# Side-chain swaps in a nanobody against a DDE-type integrase/transposase/recombinase

Our target is a DDE-type integrase/transposase/recombinase from Bacilli, possibly a single domain of it: KKFKPGYSLSDHINRKNLIQTEPTKKNKVWSTDITYIPTQQGRDYLSTIMDRYTKKVIAWDLGKRMTVELVQKTLNKAIKSQDYPEAVILHSDQGSQYTSLEYEELLKYYGMTHSFSR

Our starting nanobody, numbered sequentially along the chain: QVQLQESGGGLVQPGGSLRLSCAASGSIFRISFFGWYRQDPGKGRELVALIIGGDSTLYAGSVKGRFTISRDNAKNTVYLEMSSLKPEDTAVYYCNAIRKSGLLDQKFFWGQGTQVTVSS

Every structure here is computed, and every effect on binding is judged from those models, not measured.

## Trial 1: L50G and L103F

With L50G and L103F, predicted affinity for the target will probably stay put. In the binder's CDR2, Leu50 only grazes target Ile37 and Leu46, and glycine gives up even that. In CDR3, position 103 goes from brushing target Ile34 and Tyr36 to resting a ring against Asp93 and Gly95. The binder's Phe33 also shifts from target Thr35 to Ile37, while its Ile98 takes up Thr35. Gains and losses may cancel, and we keep the starting design.

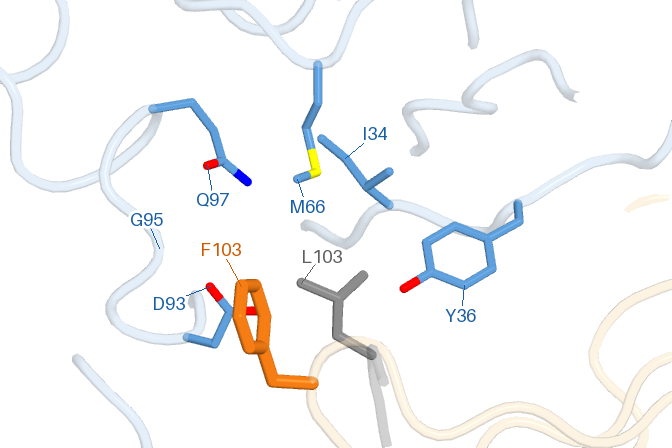
L103F near target Ile34, Tyr36, Asp93 and Gly95, with the old side chain gray, the new one orange and target residues blue. Dashes in these pictures mark polar contacts in a single prediction; some don't hold up in repeat predictions, and the text doesn't count them.

## Trial 2: F33N and L58F

With F33N and L58F in place, predicted binding is weaker than for the best design so far. Phe33, in the binder's CDR1, lies against target Thr35, which the smaller, polar asparagine hardly reaches. Position 58 meets target Trp60 as either leucine or phenylalanine. Elsewhere, binder Ile52 loses its packing with target Val57, and binder Lys100 with Thr35. Thinner nonpolar contact is a plausible cause, and both swaps are dropped.

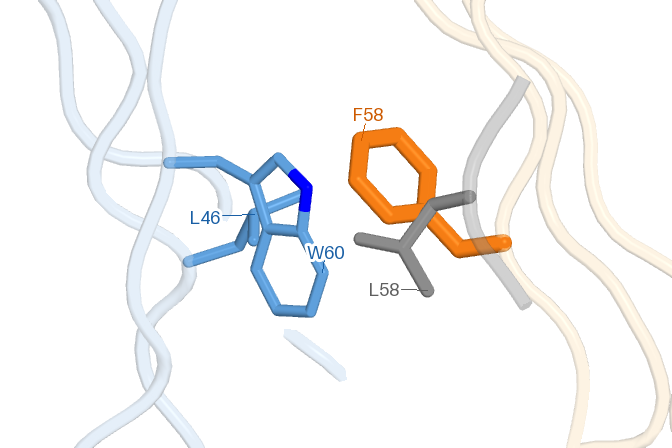
L58F beside target Leu46 and Trp60.

## Trial 3: K100E, L103Y, Q106M and F108I

In terms of binding, K100E, L103Y, Q106M and F108I presumably make the modelled binder far inferior. No reliable pose emerges, so consider what these CDR3 swaps remove. Binder Lys100 forms a salt bridge with target Asp33 and a hydrogen bond to the Ile34 backbone. Binder Gln106 bonds to the backbone of target Tyr36, and Phe108 covers Tyr36 and Pro38. Glutamate could repel Asp33, and methionine cannot replace glutamine's hydrogen bonding, but we can't apportion the blame.

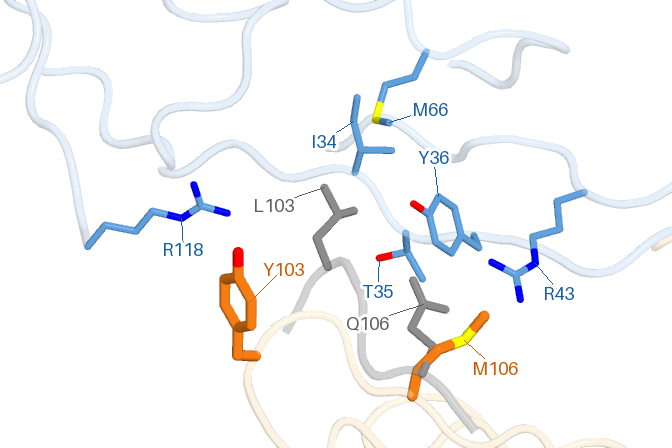
L103Y and Q106M laid onto the earlier design's pose, near target Ile34, Thr35, Tyr36 and Met66.

## Trial 4: L50Y and G54E

A quick look at L50Y and G54E: they seem neutral for predicted binding. Tyrosine at binder position 50 settles against target Ile37, which leucine only skims. Position 54, also in CDR2, makes no lasting contact as glycine or glutamate. So added contact need not bring an advantage, and the starting design stays.

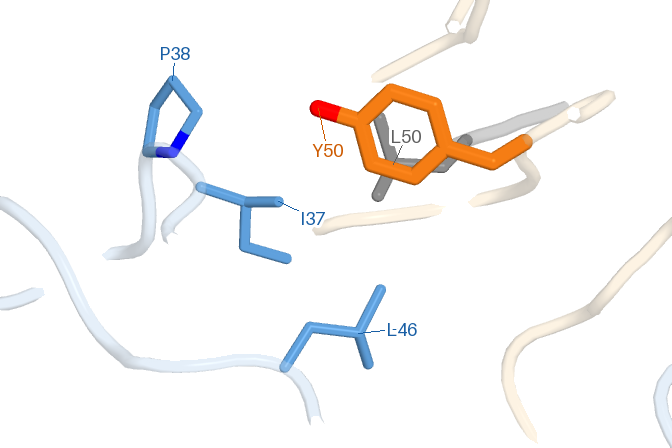
L50Y beside target Ile37, Pro38 and Leu46.

## Trial 5: F33Q, L50S, G54D and L104F

As long as F33Q, L50S, G54D and L104F are included, the binder is expected to underperform the best design so far. Gln33 only brushes target Thr35, Ile37 and Leu46, and binder Lys100 again loses its packing with Thr35. The binder's new Ser50, Asp54 and Phe104 hold no steady contact at all. Polar side chains at 33 and 50 probably offer this largely nonpolar patch too little, and we leave the set behind.

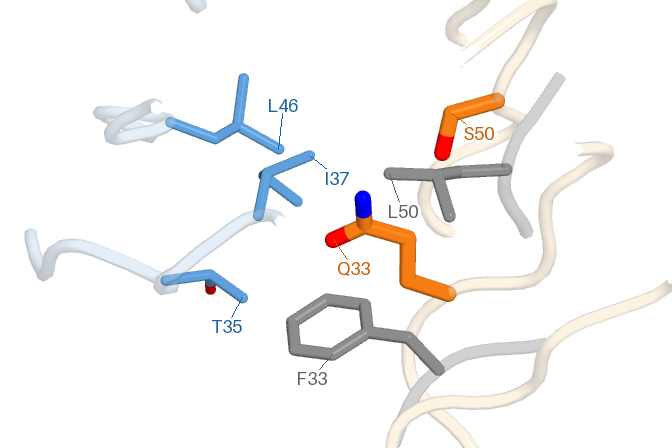
F33Q and L50S near target Thr35, Ile37 and Leu46.

## Trial 6: F33Y, L50E, L58K and F108W

With F33Y, L50E, L58K and F108W, predicted affinity will probably fall sharply. The complex can't be modelled with confidence. Two binder leucines, near target Ile37, Leu46 and Trp60, become charged, and burying a charge without a partner is costly. The larger aromatics at 33 and 108 might also crowd target Thr35, Tyr36 and Pro38, though both explanations are inferences.

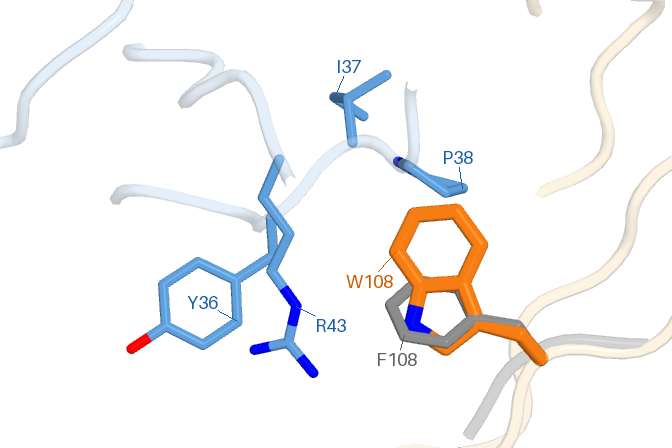
F108W laid onto the earlier design's pose, near target Tyr36, Ile37, Pro38 and Arg43.

## Trial 7: I98P and F108V

With I98P and F108V in place, computed binding is weaker, and the pose is uncertain. At the base of the binder's CDR3, Ile98 lightly touches the target strand from Tyr36 to Pro38, and Phe108 lies over it. Valine covers less surface, while proline restricts the backbone and removes its amide hydrogen. The loop may lose its shape, and neither swap is kept.

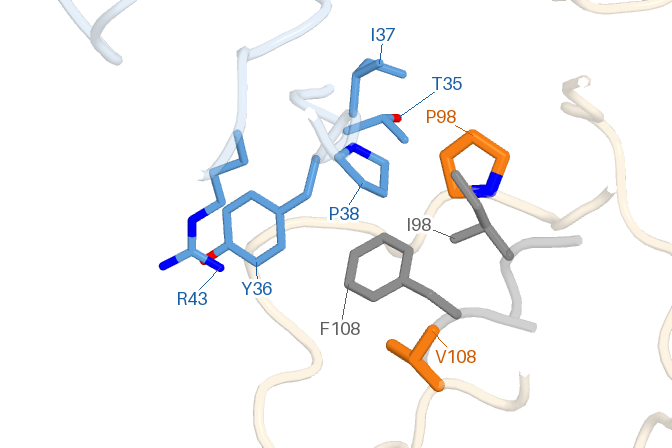
I98P and F108V along target Thr35, Tyr36, Ile37 and Pro38.

## Trial 8: F33N, L58I, Q106I and F108Y

As for binding the target, F33N, L58I, Q106I and F108Y are predicted to leave the binder inferior. We have no trustworthy pose to inspect. L58I and F108Y are chemically modest changes, but Asn33 removes the ring against target Thr35, and Ile106 has no side-chain group to bond with the target's Tyr36 backbone. Either loss could matter. We are still on the starting design.

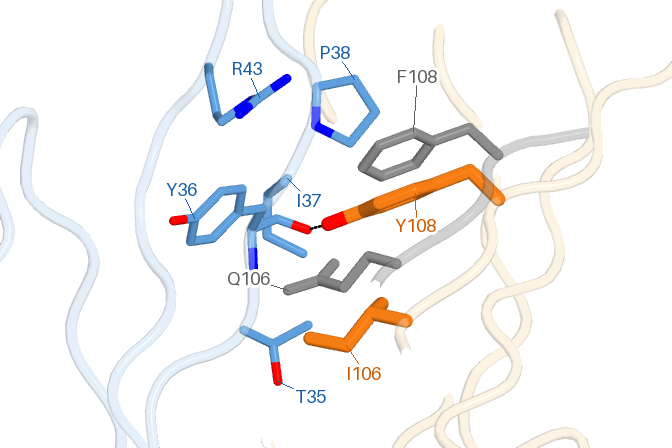
F108Y and Q106I near target Thr35, Tyr36, Ile37 and Pro38.

## Trial 9: L50F, G53P, L58V and K100F

At a glance, L50F, G53P, L58V and K100F seem to hurt predicted binding. The binder's placement is again unresolved. Phenylalanine at 100 cannot form lysine's salt bridge with target Asp33. In CDR2, proline stiffens the backbone near target Lys55 and Val57, and valine shortens the side chain facing Trp60. With several plausible causes and none isolated, we move on without these swaps.

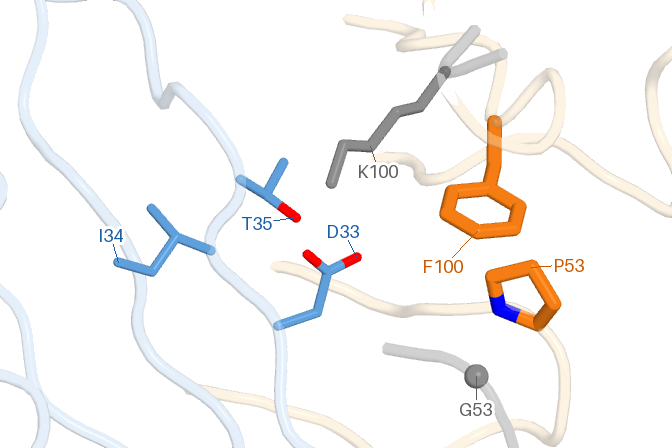
K100F and G53P laid onto the earlier design's pose, with target Asp33, Ile34 and Thr35.

## Trial 10: G53A, S56T, L58I and F108N

Provided it carries G53A, S56T, L58I and F108N, the binder is predicted to outbind the best design so far. Binder Ile58 now meets target Leu46 as well as Trp60, and Ala53 adds a light touch on Met50. The binder's Leu47 and Leu50 close against target Ile37, and its Lys100 gains a hydrogen bond to Thr35.

Notice the losses, though. Thr56 lacks serine's bond to the target's Val57 backbone, and Asn108 scarcely reaches Pro38. Better nonpolar packing may outweigh them. L58I also appears in trial 8, so context evidently matters. We carry all four swaps forward.

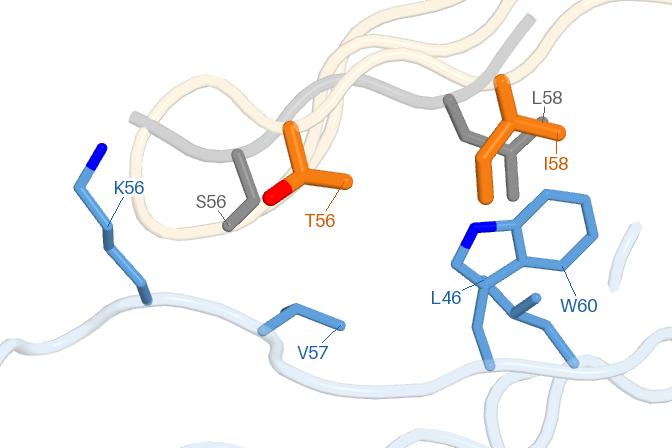
L58I and S56T near target Leu46, Lys56, Val57 and Trp60.

## Trial 11: I31V and F33I

Given I31V and F33I, predicted affinity will probably increase. Binder position 31 stays clear of the target before and after, and Ile33 sits against target Thr35 just as phenylalanine does. A compact, branched side chain may fit there more comfortably, but the contacts don't explain the gain. Both CDR1 swaps join the best design so far.

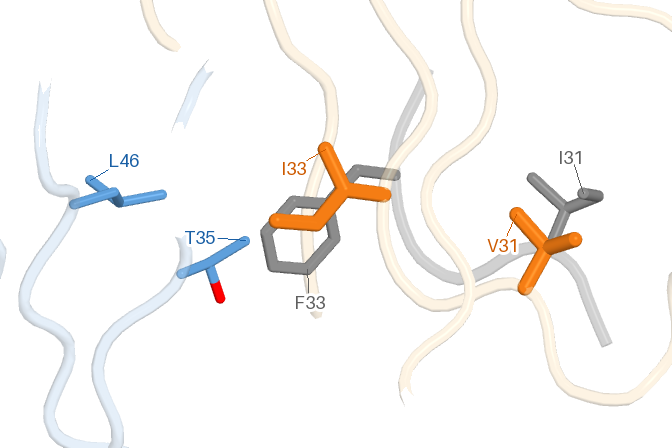
F33I and I31V, with target Thr35 and Leu46.

## Trial 12: K100Y and Q106L

With K100Y and Q106L in place, predicted binding is much weaker, and no dependable pose remains. Tyrosine removes the binder's positive charge opposite target Asp33, and leucine removes the side-chain amide that bonds to the Tyr36 backbone. These polar links probably hold CDR3 in register along the target strand, although the trial can't tell us which matters more. We keep Lys100 and Gln106.

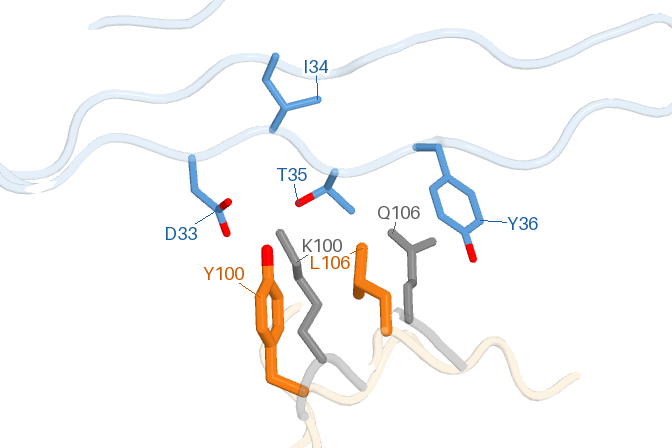
K100Y and Q106L laid onto the earlier design's pose, along target Asp33, Ile34, Thr35 and Tyr36.

## Trial 13: I33S and N108Q

In terms of modelled binding, I33S and N108Q presumably make the binder inferior. Gln108 reaches farther than asparagine, bonding to the target's Tyr36 backbone and leaning on Pro38. But little Ser33 loses hold of target Thr35. That loss seems to outweigh the new hydrogen bond, which fits the earlier results with polar residues at binder position 33. Neither swap stays.

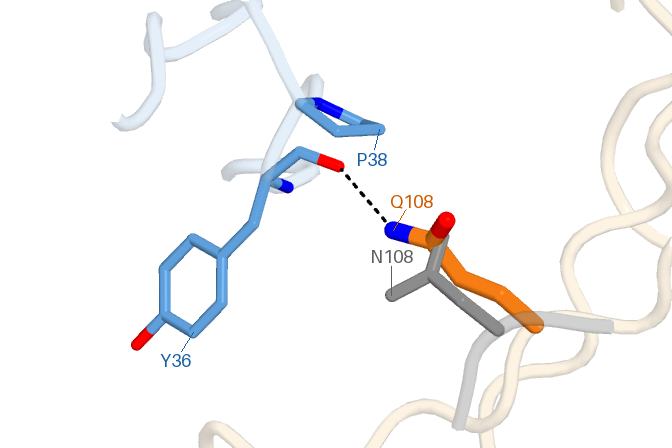
N108Q beside target Tyr36 and Pro38.

## Trial 14: I52L and L103W

A quick check of I52L and L103W: they seem to help predicted binding. Binder Leu103 hardly touches target Asp93, whereas tryptophan's broad ring spans Ile34, Asp93, Gly95 and Tyr98. Binder Leu52 keeps target Val57 and adds Leu46.

The neighbors respond too. The binder's Ala53 and Thr56 gain hydrogen bonds to the Val57 backbone, and its Leu104 settles against target Tyr36. Both loops appear better seated, so the swaps share the credit and go forward together.

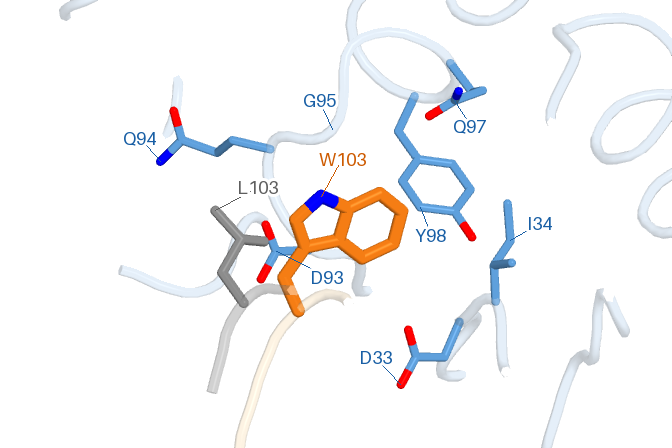
L103W among target Ile34, Asp93, Gly95 and Tyr98.

## Trial 15: A53L, T57L, I58T and L104F

As long as it has A53L, T57L, I58T and L104F, the binder is expected to trail the best design so far. Binder Leu53 keeps the backbone bond with target Val57, and binder Leu57 still only skims Trp60. But Thr58 lets go of target Leu46, and Phe104 loses leucine's contacts with Tyr36 and Met66. The binder's Gly54 also loses a backbone bond with target Lys55. New contacts elsewhere apparently don't compensate, and the swaps are dropped.

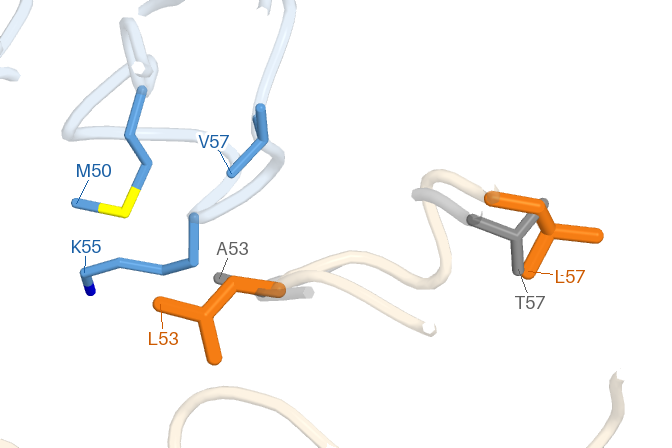
A53L and T57L, with target Met50, Lys55 and Val57.

## Trial 16: L50F, T56D, I58G and I98P

With L50F, T56D, I58G and I98P, predicted affinity will probably drop steeply. Binder Gly58 has no side chain for target Leu46 and Trp60, and Phe50 takes up those residues while leaving Ile37. Binder Asp56 loses threonine's bond and packing with target Val57, and the Gly54 bond to target Lys55 goes too. Pro98 still meets target Thr35, so the visible damage lies mostly in CDR2. We keep none of this.

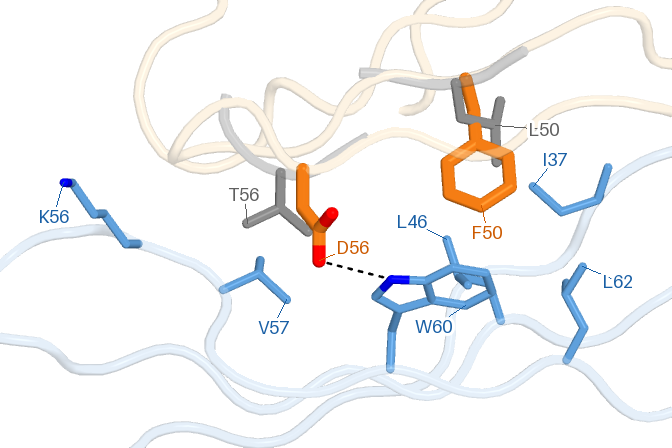
L50F and T56D near target Ile37, Leu46, Val57 and Trp60.

## Trial 17: G54D, I58G, I98H and L104G

With G54D, I58G, I98H and L104G in place, computed binding is far weaker, with no credible pose. The new glycines strip away the binder side chains that meet target Leu46 and Trp60 on one side, and Tyr36 and Met66 on the other. Histidine is more polar than the isoleucine against target Thr35, and Asp54 might disturb the backbone bond with Lys55. These costs could well add up, and the set is discarded.

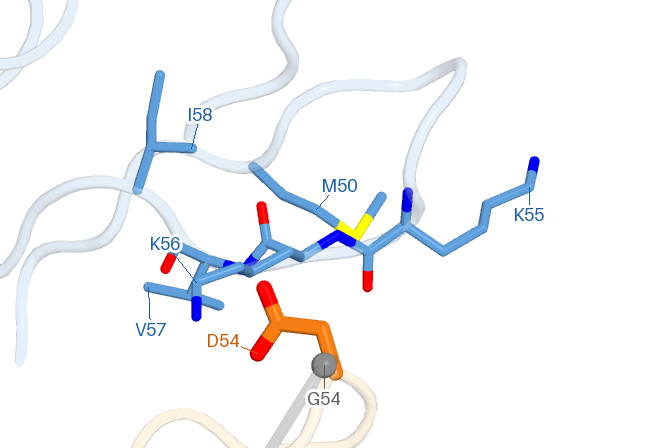
G54D laid onto the earlier design's pose, near target Met50, Lys55, Lys56 and Val57.

## Trial 18: I33L, G54I, W103I and L104M

For binding the target, I33L, G54I, W103I and L104M are predicted to make the binder far inferior. Ile103 retains only target Asp93 from tryptophan's wide footprint. Binder Leu33 and Met104 merely graze target Thr35 and Tyr36. Ile54 rests against target Lys55 but loses the backbone bond, and the binder's Ala53 and Thr56 lose theirs to Val57. Every new side chain is nonpolar, so shape is the likely issue. These swaps are dropped too.

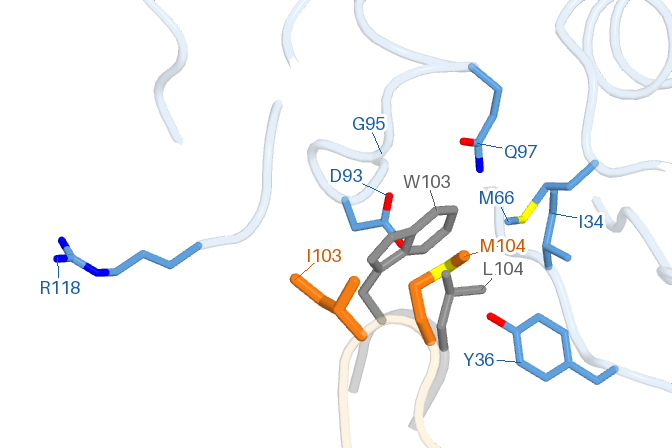
W103I and L104M near target Ile34, Tyr36, Met66, Asp93 and Gly95.

## What this target wants from a binder

The best design overall comes from trial 14 and carries I31V, F33I, I52L, G53A, S56T, L58I, L103W and F108N. It is predicted to bind far better than the start, with a confidently modelled interface.

Its sequence: QVQLQESGGGLVQPGGSLRLSCAASGSIFRVSIFGWYRQDPGKGRELVALILAGDTTIYAGSVKGRFTISRDNAKNTVYLEMSSLKPEDTAVYYCNAIRKSGWLDQKNFWGQGTQVTVSS

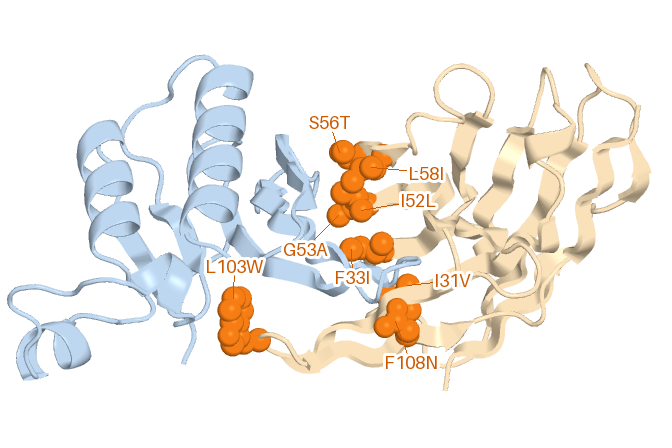
The whole final complex, with the target pale blue, the binder pale orange and side chains that differ from the start as orange spheres.

The swaps always come in groups, so advice on any one position is an inference. In the binder's CDR3, the predictions favor Lys100 opposite target Asp33 and Gln106 against the Tyr36 backbone. They favor a broad tryptophan at 103, spanning target Ile34, Asp93, Gly95 and Tyr98, and leucine at 104, against Tyr36 and Met66. Position 108 can do without a ring.

In CDR2, they favor Leu52 and Ile58 over the target's nonpolar Leu46, Val57 and Trp60, with Ala53, Gly54 and Thr56 bonding to the backbone at target Lys55 and Val57. Binder position 50 is more forgiving, with glycine and tyrosine both appearing in neutral trials. Isoleucines at binder positions 33 and 98 cover target Thr35, while framework Tyr37, Leu47 and Trp110 enclose target Ile37 and Pro38, and Arg45 pairs its backbone with target Gln40.

The predictions argue against replacing the binder's Lys100 or Gln106, putting polar residues at 33, shrinking 58, or placing proline at 53 or 98. What they favor overall is closely fitted nonpolar side chains, held in register by a salt bridge and hydrogen bonds to the target's backbone.